Editing a minibinder against a Gordonia DUF4192 protein

The surface this binder covers is a largely helical patch on a DUF4192 family protein from Gordonia, where leucines and valines lie among charged side chains. The binder is a helical miniprotein of 76 residues.

Target sequence: MELHPELAAKAIVSAMVHWPTEVPSELSAQVAVMIRKHLVYRDALLRTAAYNPRTAAAVFTELSRPLRGRDRANVLTLAATCHYLSGNGAMTGIIFDHITETTGGLPSLAQLLDNALRAGVTPGKLRDVIPDAGTVDELFGGHFPTPEDFA

Starting binder: SEVKKELSEVYYSSDSPLSLLLFLARYLSKNVPDEEKVEKIMDKIEEIKKKGKSSEEIFDDLMDLLDELEEEEEEQ

Structure prediction before any mutation:
Amino acid sequence: MELHPELAAKAIVSAMVHWPTEVPSELSAQVAVMIRKHLVYRDALLRTAAYNPRTAAAVFTELSRPLRGRDRANVLTLAATCHYLSGNGAMTGIIFDHITETTGGLPSLAQLLDNALRAGVTPGKLRDVIPDAGTVDELFGGHFPTPEDFA
Amino acid sequence: SEVKKELSEVYYSSDSPLSLLLFLARYLSKNVPDEEKVEKIMDKIEEIKKKGKSSEEIFDDLMDLLDELEEEEEEQ
């Protein structure tokens, strides 16, 4: 599969703007491949939580549905991070339990997030460690998609 | 120290600024009771992010920060 990170990011943000009606069927595989290729893509996609963490969580949850194993766990970890950022630690914990039950273990980021949750790291502190817009823009050819791009 | 070994394990297991900074946020929440000090350190981390530092540069900065925090603890 040839990877198109800029197109995938556009599709994610478009899906957020038009939620729940426009989630392309092939987007799940692109996101899974992006995460496996390099962890900086995993981290960069969390920029979407800055726009709307609840809607980002919903889109990543939907994208996880056709995936299995580690790929499903990786995308659900993004959904859980978005729930954490929205202040919903309960849902974060439920998703980690689901990952463990269905895939046998947590990805390393999920384990770090679970440790942070138990240590009382606030959503605000978590937000402070998410990649900033400038860094993410640079990774995506100078411009990471924004909701305004689809207005 | 044991915490520096743990940070090294995070660095070498993933090439991820997010993972390193998340480790620090957890460490501060568990080990630095002065919330105002924690917030000042987190503000500095935000400043580091704006400079676009690599994982390696962040790792080096965090190792230095952990040394400084350990020295302050020993002086008390």

At the start, the binder's second helix lays Leu18, Leu21 and Leu22 against a hydrophobic stretch that includes target Leu109, Leu112, Leu113 and Val129. Just before that helix, binder Ser16 hydrogen bonds to target Arg42 and Asp43, while the third helix runs past target Lys125 and Asp128.

All structures and binding effects here are computed, not measured, and may be mistaken. Each mutant is compared with the template, meaning the best design so far, and edits always refer to binder positions.

1. Problem: What do two conservative edits, L28I in helix 2 and E39D in helix 3, do? Solution: Predicted affinity falls. Ile28 gains contact with target Lys125, but the shorter Asp39 loses the glutamate's faint touch on that lysine. Binder Ala25 also leaves target Val121, so even similar side chains may shift the fit. The starting design remains the template.

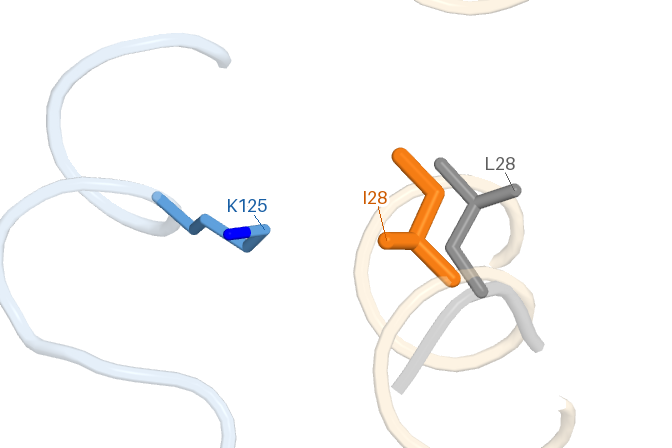
L28I beside target Lys125, with the old side chain gray, the new one orange and target residues blue. Here and below, any dashes link polar atoms that lie close in one sampled model; only those that persist from model to model count as bonds in the text.

2. Problem: How does E39L fare with the loop edit G52M? Solution: Predicted affinity decreases sharply, and both edits are dropped. Met52 reaches target Gly134 and Thr135, but the new leucine finds no steady partner. Binder Met42 loses target Lys125 and binder Ala25 loses target Val121, losses that may outweigh the gain at the edge.

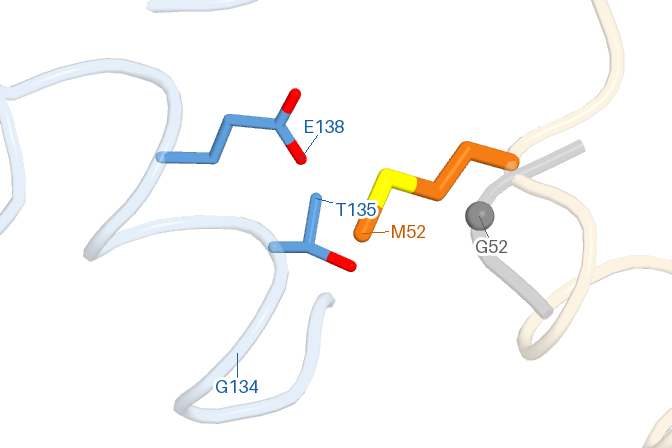
G52M with target Gly134, Thr135 and Glu138.

3. Problem: What follows from L21Y and S29D, both in helix 2? Solution: Predicted affinity is about the same, so the template stays. Tyr21 rests on target Val129 as the leucine did. Asp29 adds a salt bridge to target Lys125 and a hydrogen bond to the backbone of target Val121. Binder Leu18 slips off target Ile130, however, and gains and losses may cancel.

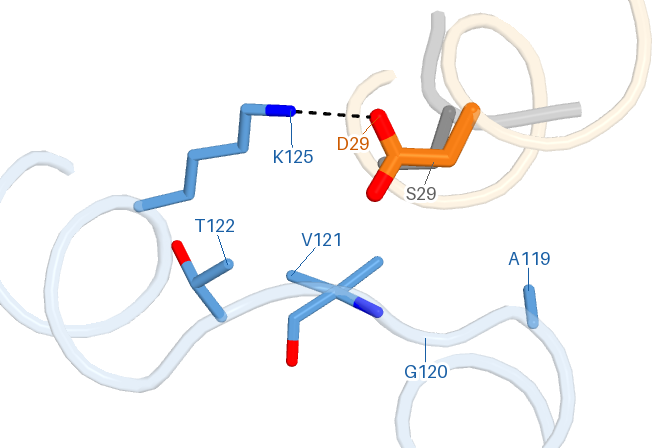
S29D with target Gly120, Val121 and Lys125.

4. Problem: What if L21A is paired with E39Y? Solution: The predicted effect is negative, and neither edit is kept. Ala21 still meets target Val129, though with less hydrophobic surface to offer, and Tyr39 makes no lasting contact. Binder Lys49 gains a salt bridge to target Asp132, but helix 2 loses touch with target Ala116 and Val121, perhaps reflecting looser packing.

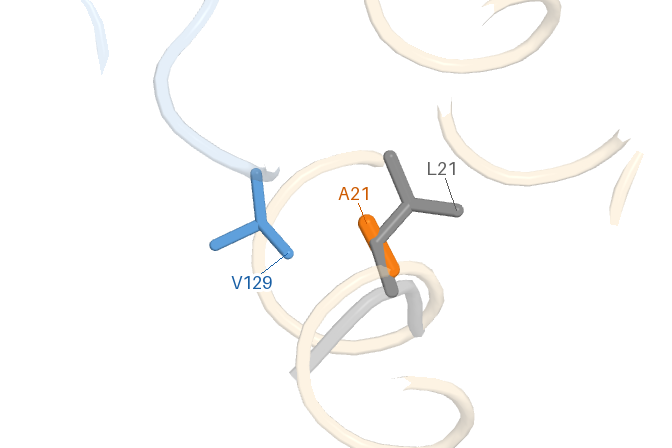
L21A beside target Val129.

5. Problem: How does the design respond to S14L and S19N, around the start of helix 2? Solution: Predicted affinity is far lower, so the template stands. Binder Ser14 only grazes target Leu39, and binder Ser19 only brushes target Arg42 and Leu112. The mutant cannot be placed reliably on the target, and such light contacts do not explain why.

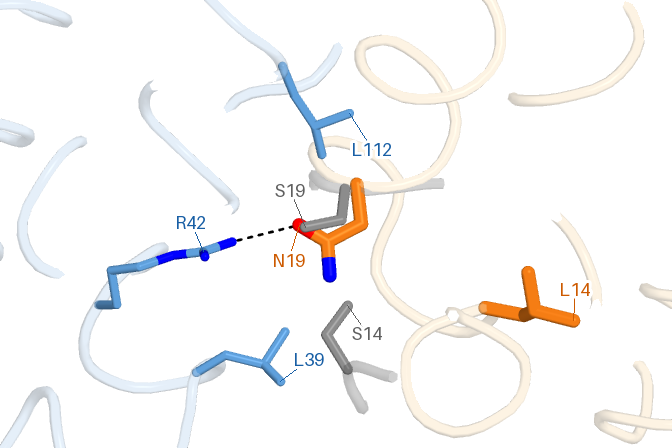
S19N and S14L with target Leu39, Arg42 and Leu112.

6. Problem: What comes of S16A in the loop and L22F in helix 2? Solution: Predicted affinity falls steeply, and the mutant is discarded. Its placement is uncertain, leaving only the old contacts to reason from. Alanine lacks the hydroxyl that Ser16 offers target Arg42 and Asp43, while phenylalanine is bulkier than the leucine lying against target Leu112 and Leu113. Either could be costly.

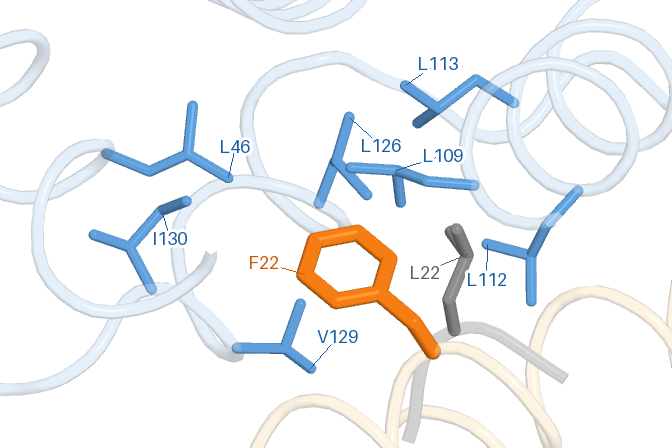
L22F among target Leu109, Leu112, Leu113 and Val129.

7. Problem: What do S19E in helix 2 and K49R in helix 3 bring? Solution: Predicted affinity rises greatly, and this mutant becomes the template. Where serine made only glancing contact, Glu19 forms a salt bridge with target Arg42, hydrogen bonds to target Ser108 and lies along target Leu109 and Leu112. Arg49 keeps the lysine's hydrogen bond to the backbone of target Asp128 and pairs its charge with target Asp132. Binder Phe23 also settles on target Leu112. Both longer side chains seem to suit their surroundings, and their shares cannot be separated.

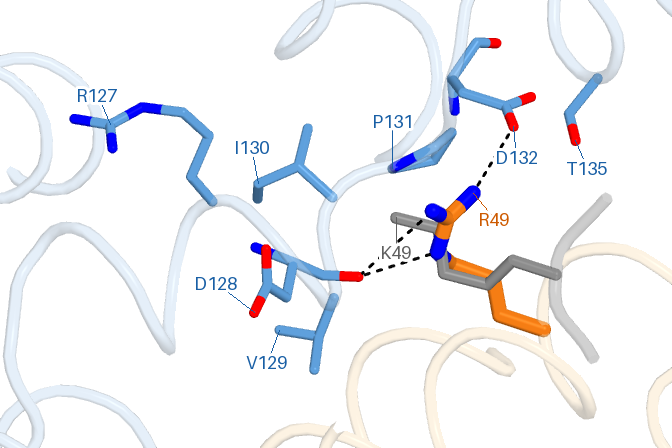
K49R with target Asp128, Val129, Ile130 and Asp132.

8. Problem: Where do S29M and R49Y take the design? Solution: The predicted effect is strongly negative, so Ser29 and Arg49 stay. Met29 leans on target Val121 and Lys125, which the serine hardly reaches. Tyr49 rests on target Pro131 but gives up the arginine's backbone hydrogen bond and salt bridge. Extra packing probably cannot replace those polar contacts.

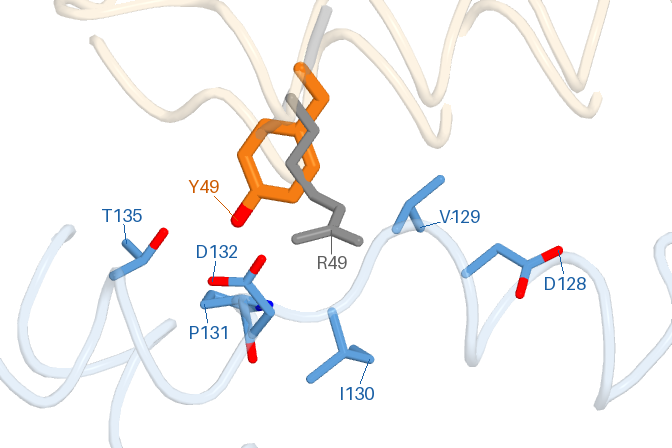
R49Y with target Asp128, Pro131 and Asp132.

9. Problem: How do S29Q and the helix 3 charge reversal E46K fare? Solution: Predicted affinity increases, and both edits enter the template. Gln29 reaches further than serine, covering target Gly120 and Val121 and hydrogen bonding to target Lys125. Lys46 packs against target Asp128, removing the glutamate's likely repulsion. Binder Arg49 trades its salt bridge for new hydrogen bonds to the backbone of target Arg127 and Ile130, suggesting that the bridge is dispensable.

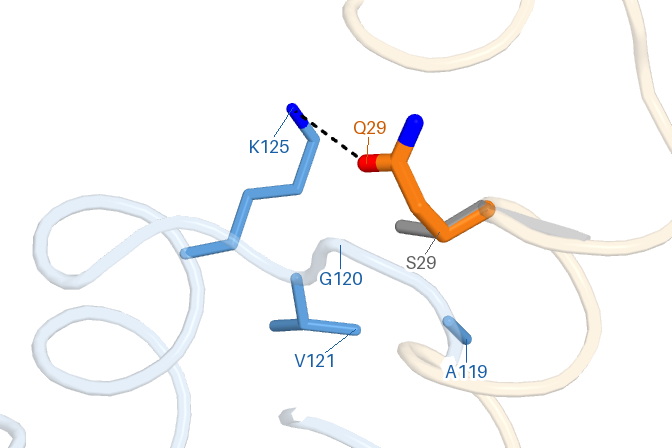
S29Q with target Gly120, Val121 and Lys125.

10. Problem: What happens with L18F in helix 2 and K50D in helix 3? Solution: Predicted affinity hardly moves, and the template is retained. Phe18 keeps the leucine's partners and adds target Leu46 and Leu126, so a ring appears to fit. Asp50, though, puts a negative charge near target Asp132, which the lysine only skims. One edit may mask the other.

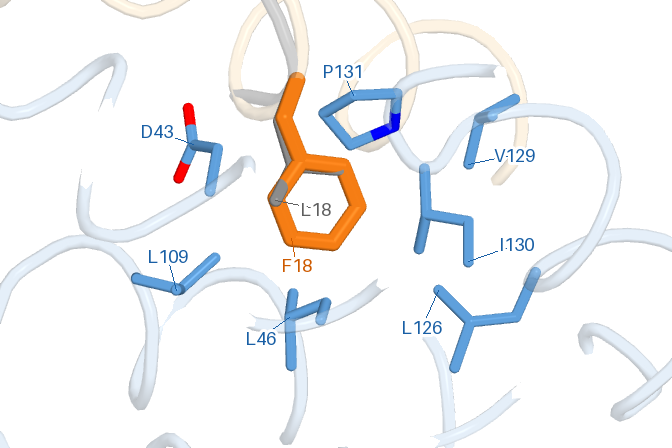
L18F among target Leu46, Leu109, Leu126 and Ile130.

11. Problem: What does L22F do alongside Q29N? Solution: Predicted affinity is lower, and both edits are set aside. Phe22 leaves target Leu112 and reaches toward target Thr81, Leu126 and Ile130. The shorter Asn29 still hydrogen bonds to target Lys125, but binder Arg49 loses its bond to the backbone of target Arg127. The ring may unsettle the fit despite touching more residues.

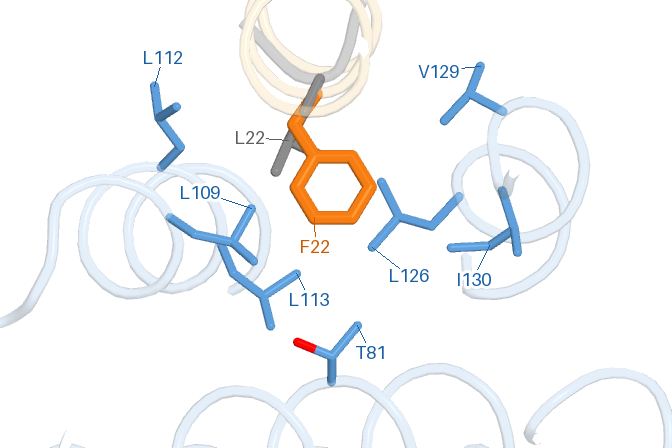
L22F with target Thr81, Leu112, Leu126 and Ile130.

12. Problem: What is the effect of two new leucines, S16L and A25L? Solution: Predicted affinity decreases markedly, so neither is adopted. Leu16 touches target Leu39 and Val40 but forfeits the serine's hydrogen bonds to target Arg42 and Asp43. Leu25 presses on target Val121, Lys125 and Val129, while binder Gln29 loses its bond to that lysine. As with S16A, the missing hydroxyl is a plausible cause.

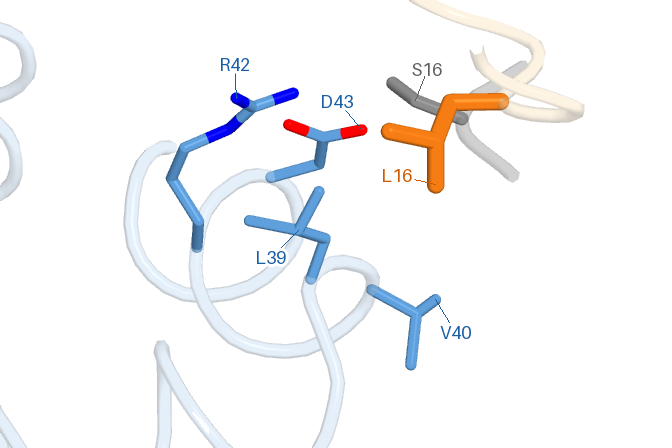
S16L with target Leu39, Val40, Arg42 and Asp43.

13. Problem: How does the binder take S16K with M42E in helix 3? Solution: The predicted effect is heavily negative, and the template holds. No dependable pose emerges. Lys16 would replace a small hydroxyl with a long, positive side chain beside target Arg42. Glu42 could pair with target Lys125, where the methionine packs, but would also lie near the acidic target Asp128.

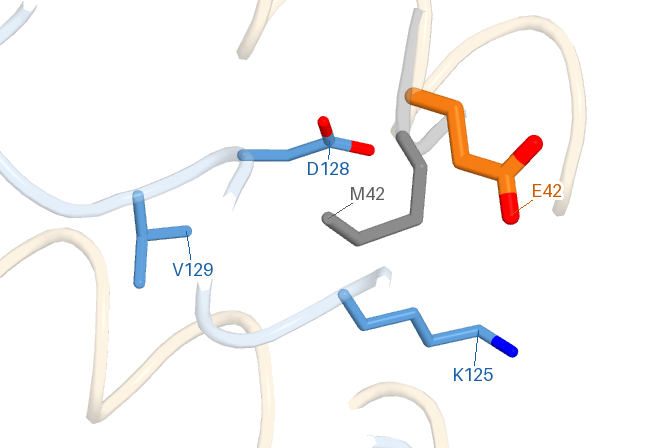
M42E laid onto the template's pose, with target Lys125, Asp128 and Val129.

14. Problem: What results from L18R and K50Y? Solution: Predicted affinity is much lower, and the pair is dropped. The mutant has no convincing placement. Binder Leu18 nestles against target Leu109, Val129 and Ile130, where a charge would probably be costly to bury, even with target Asp43 nearby. Binder Lys50 has little contact to lose.

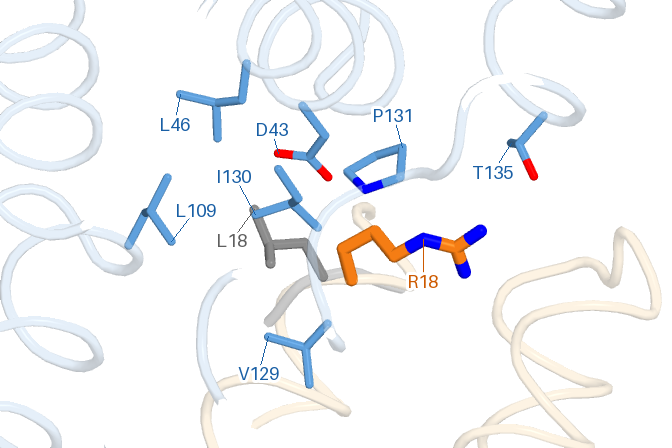
L18R laid onto the template's pose, with target Asp43, Leu109, Val129 and Ile130.

15. Problem: What about the adjacent helix 2 edits P17N and L18K? Solution: Predicted affinity falls a long way, leaving the template in place. The binding pose is again unresolved. Lysine, like arginine, brings charge to the hydrophobic site of binder Leu18. Binder Pro17 scarcely contacts target Val40 and Asp43, but may help to start the helix.

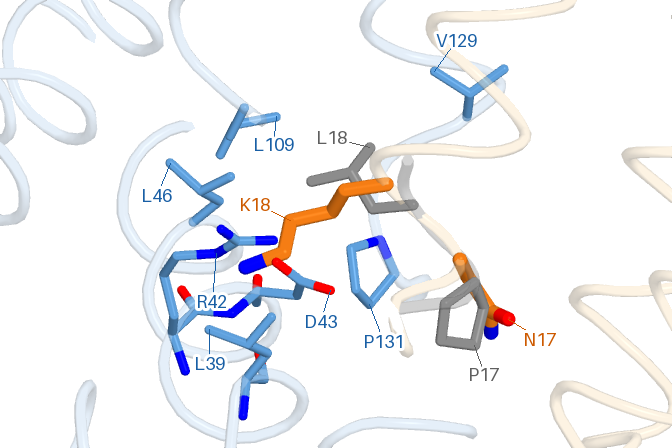
L18K and P17N laid onto the template's pose, with target Asp43, Leu109 and Val129.

16. Problem: How do E19R and K46S play out? Solution: The predicted effect is large and negative, so neither carries forward. Arg19 would face target Arg42, the glutamate's salt bridge partner, and Ser46 may be too short to reach target Asp128 as the lysine does. Without a trustworthy pose, the cause stays open.

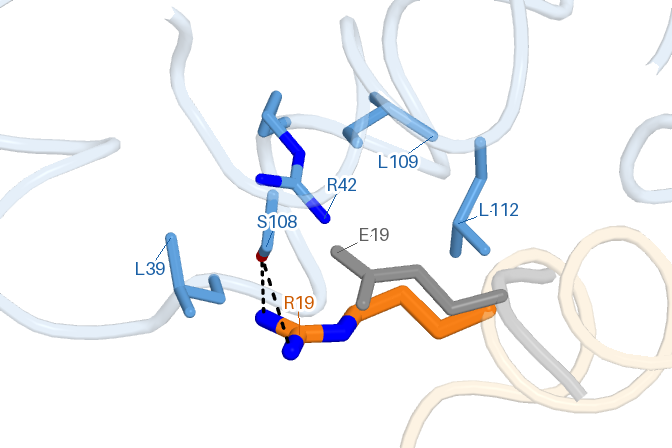
E19R with target Arg42, Ser108 and Leu112.

17. Problem: What does E19K do with K50N? Solution: Predicted affinity is essentially unchanged, and the template stays. Lys19 loses the salt bridge to target Arg42 yet keeps contact with target Ser108 and Leu112. Asn50, like the lysine it replaces, only brushes target Asp132. Positive charge at position 19 therefore seems insufficient to explain the previous mutant's result.

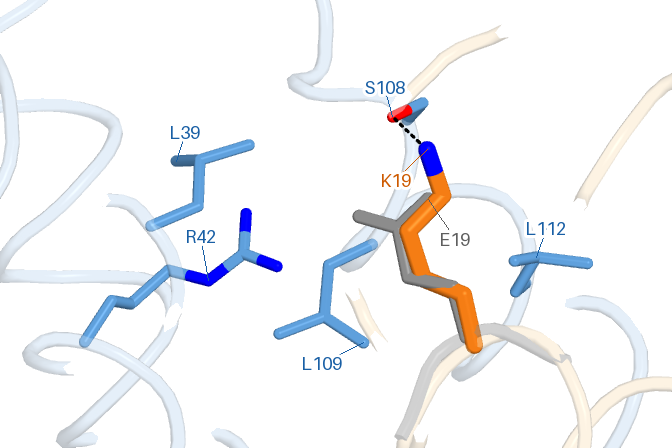
E19K with target Arg42, Ser108 and Leu112.

18. Problem: What changes with F23H in helix 2 and E39Q? Solution: The predicted effect is neutral, and the edits are not kept. His23 sits on target Leu112 as the phenylalanine does, so a more polar ring appears acceptable. Gln39 loses the salt bridge that the template's glutamate makes with target Lys125, at no evident cost.

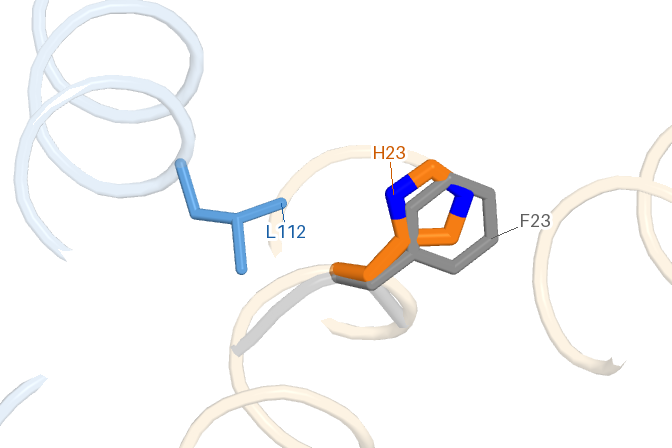
F23H beside target Leu112.

19. Problem: How do E19D and K30Q, both in helix 2, compare with the template? Solution: Predicted affinity holds level, so nothing is carried forward. The shorter Asp19 keeps the salt bridge to target Arg42 and contact with target Leu112, but no longer reaches target Ser108. Gln30 rests on target Ala119, which the lysine only grazes, and may compensate.

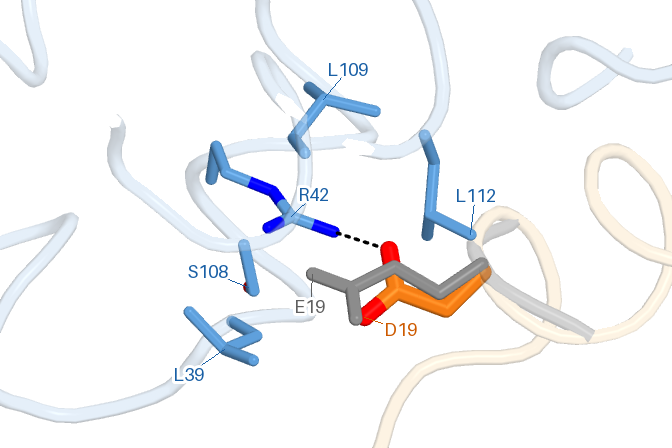
E19D with target Arg42, Ser108 and Leu112.

The best design overall is mutant 9, which carries S19E, S29Q, E46K and K49R. Its predicted affinity is far higher than the starting design's, and its interface is modelled with confidence.

Final binder: SEVKKELSEVYYSSDSPLELLLFLARYLQKNVPDEEKVEKIMDKIKEIRKKGKSSEEIFDDLMDLLDELEEEEEEQ

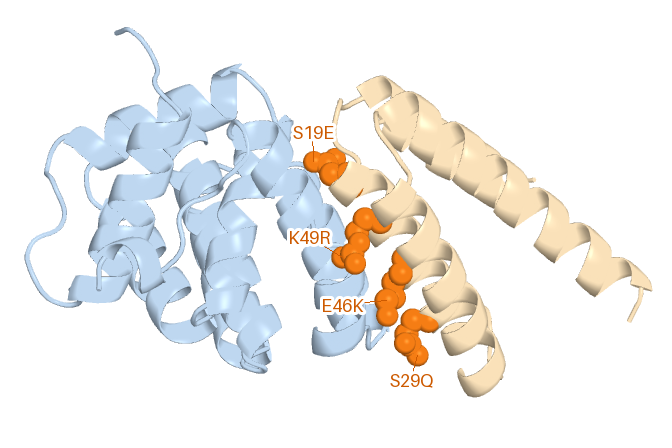
The final complex, with the target pale blue, the binder pale orange and the side chains that differ from the start as orange spheres.

What does this target want from a binder? Because edits came in pairs, preferences at single positions are inferences. The predictions favor a hydrophobic center of binder Leu18, Leu21 and Leu22 over target Leu109, Leu112, Leu113 and Val129. An aromatic ring appears tolerated at binder positions 18 and 21, while leucine is the safer choice at 22.

Around that center, the predictions favor well-placed polar side chains: binder Ser16 at target Arg42 and Asp43, binder Gln29 at target Lys125, binder Lys46 beside target Asp128, and binder Arg49 along the neighboring target backbone. Glutamate suits binder position 19, although mutants with aspartate or lysine there do about as well, and positions 23, 30 and 50 also seem forgiving.

The changes to avoid, by these predictions, are replacing binder Ser16, putting a positive charge at position 18, and trading polar contacts for bulk, as with tyrosine at 49.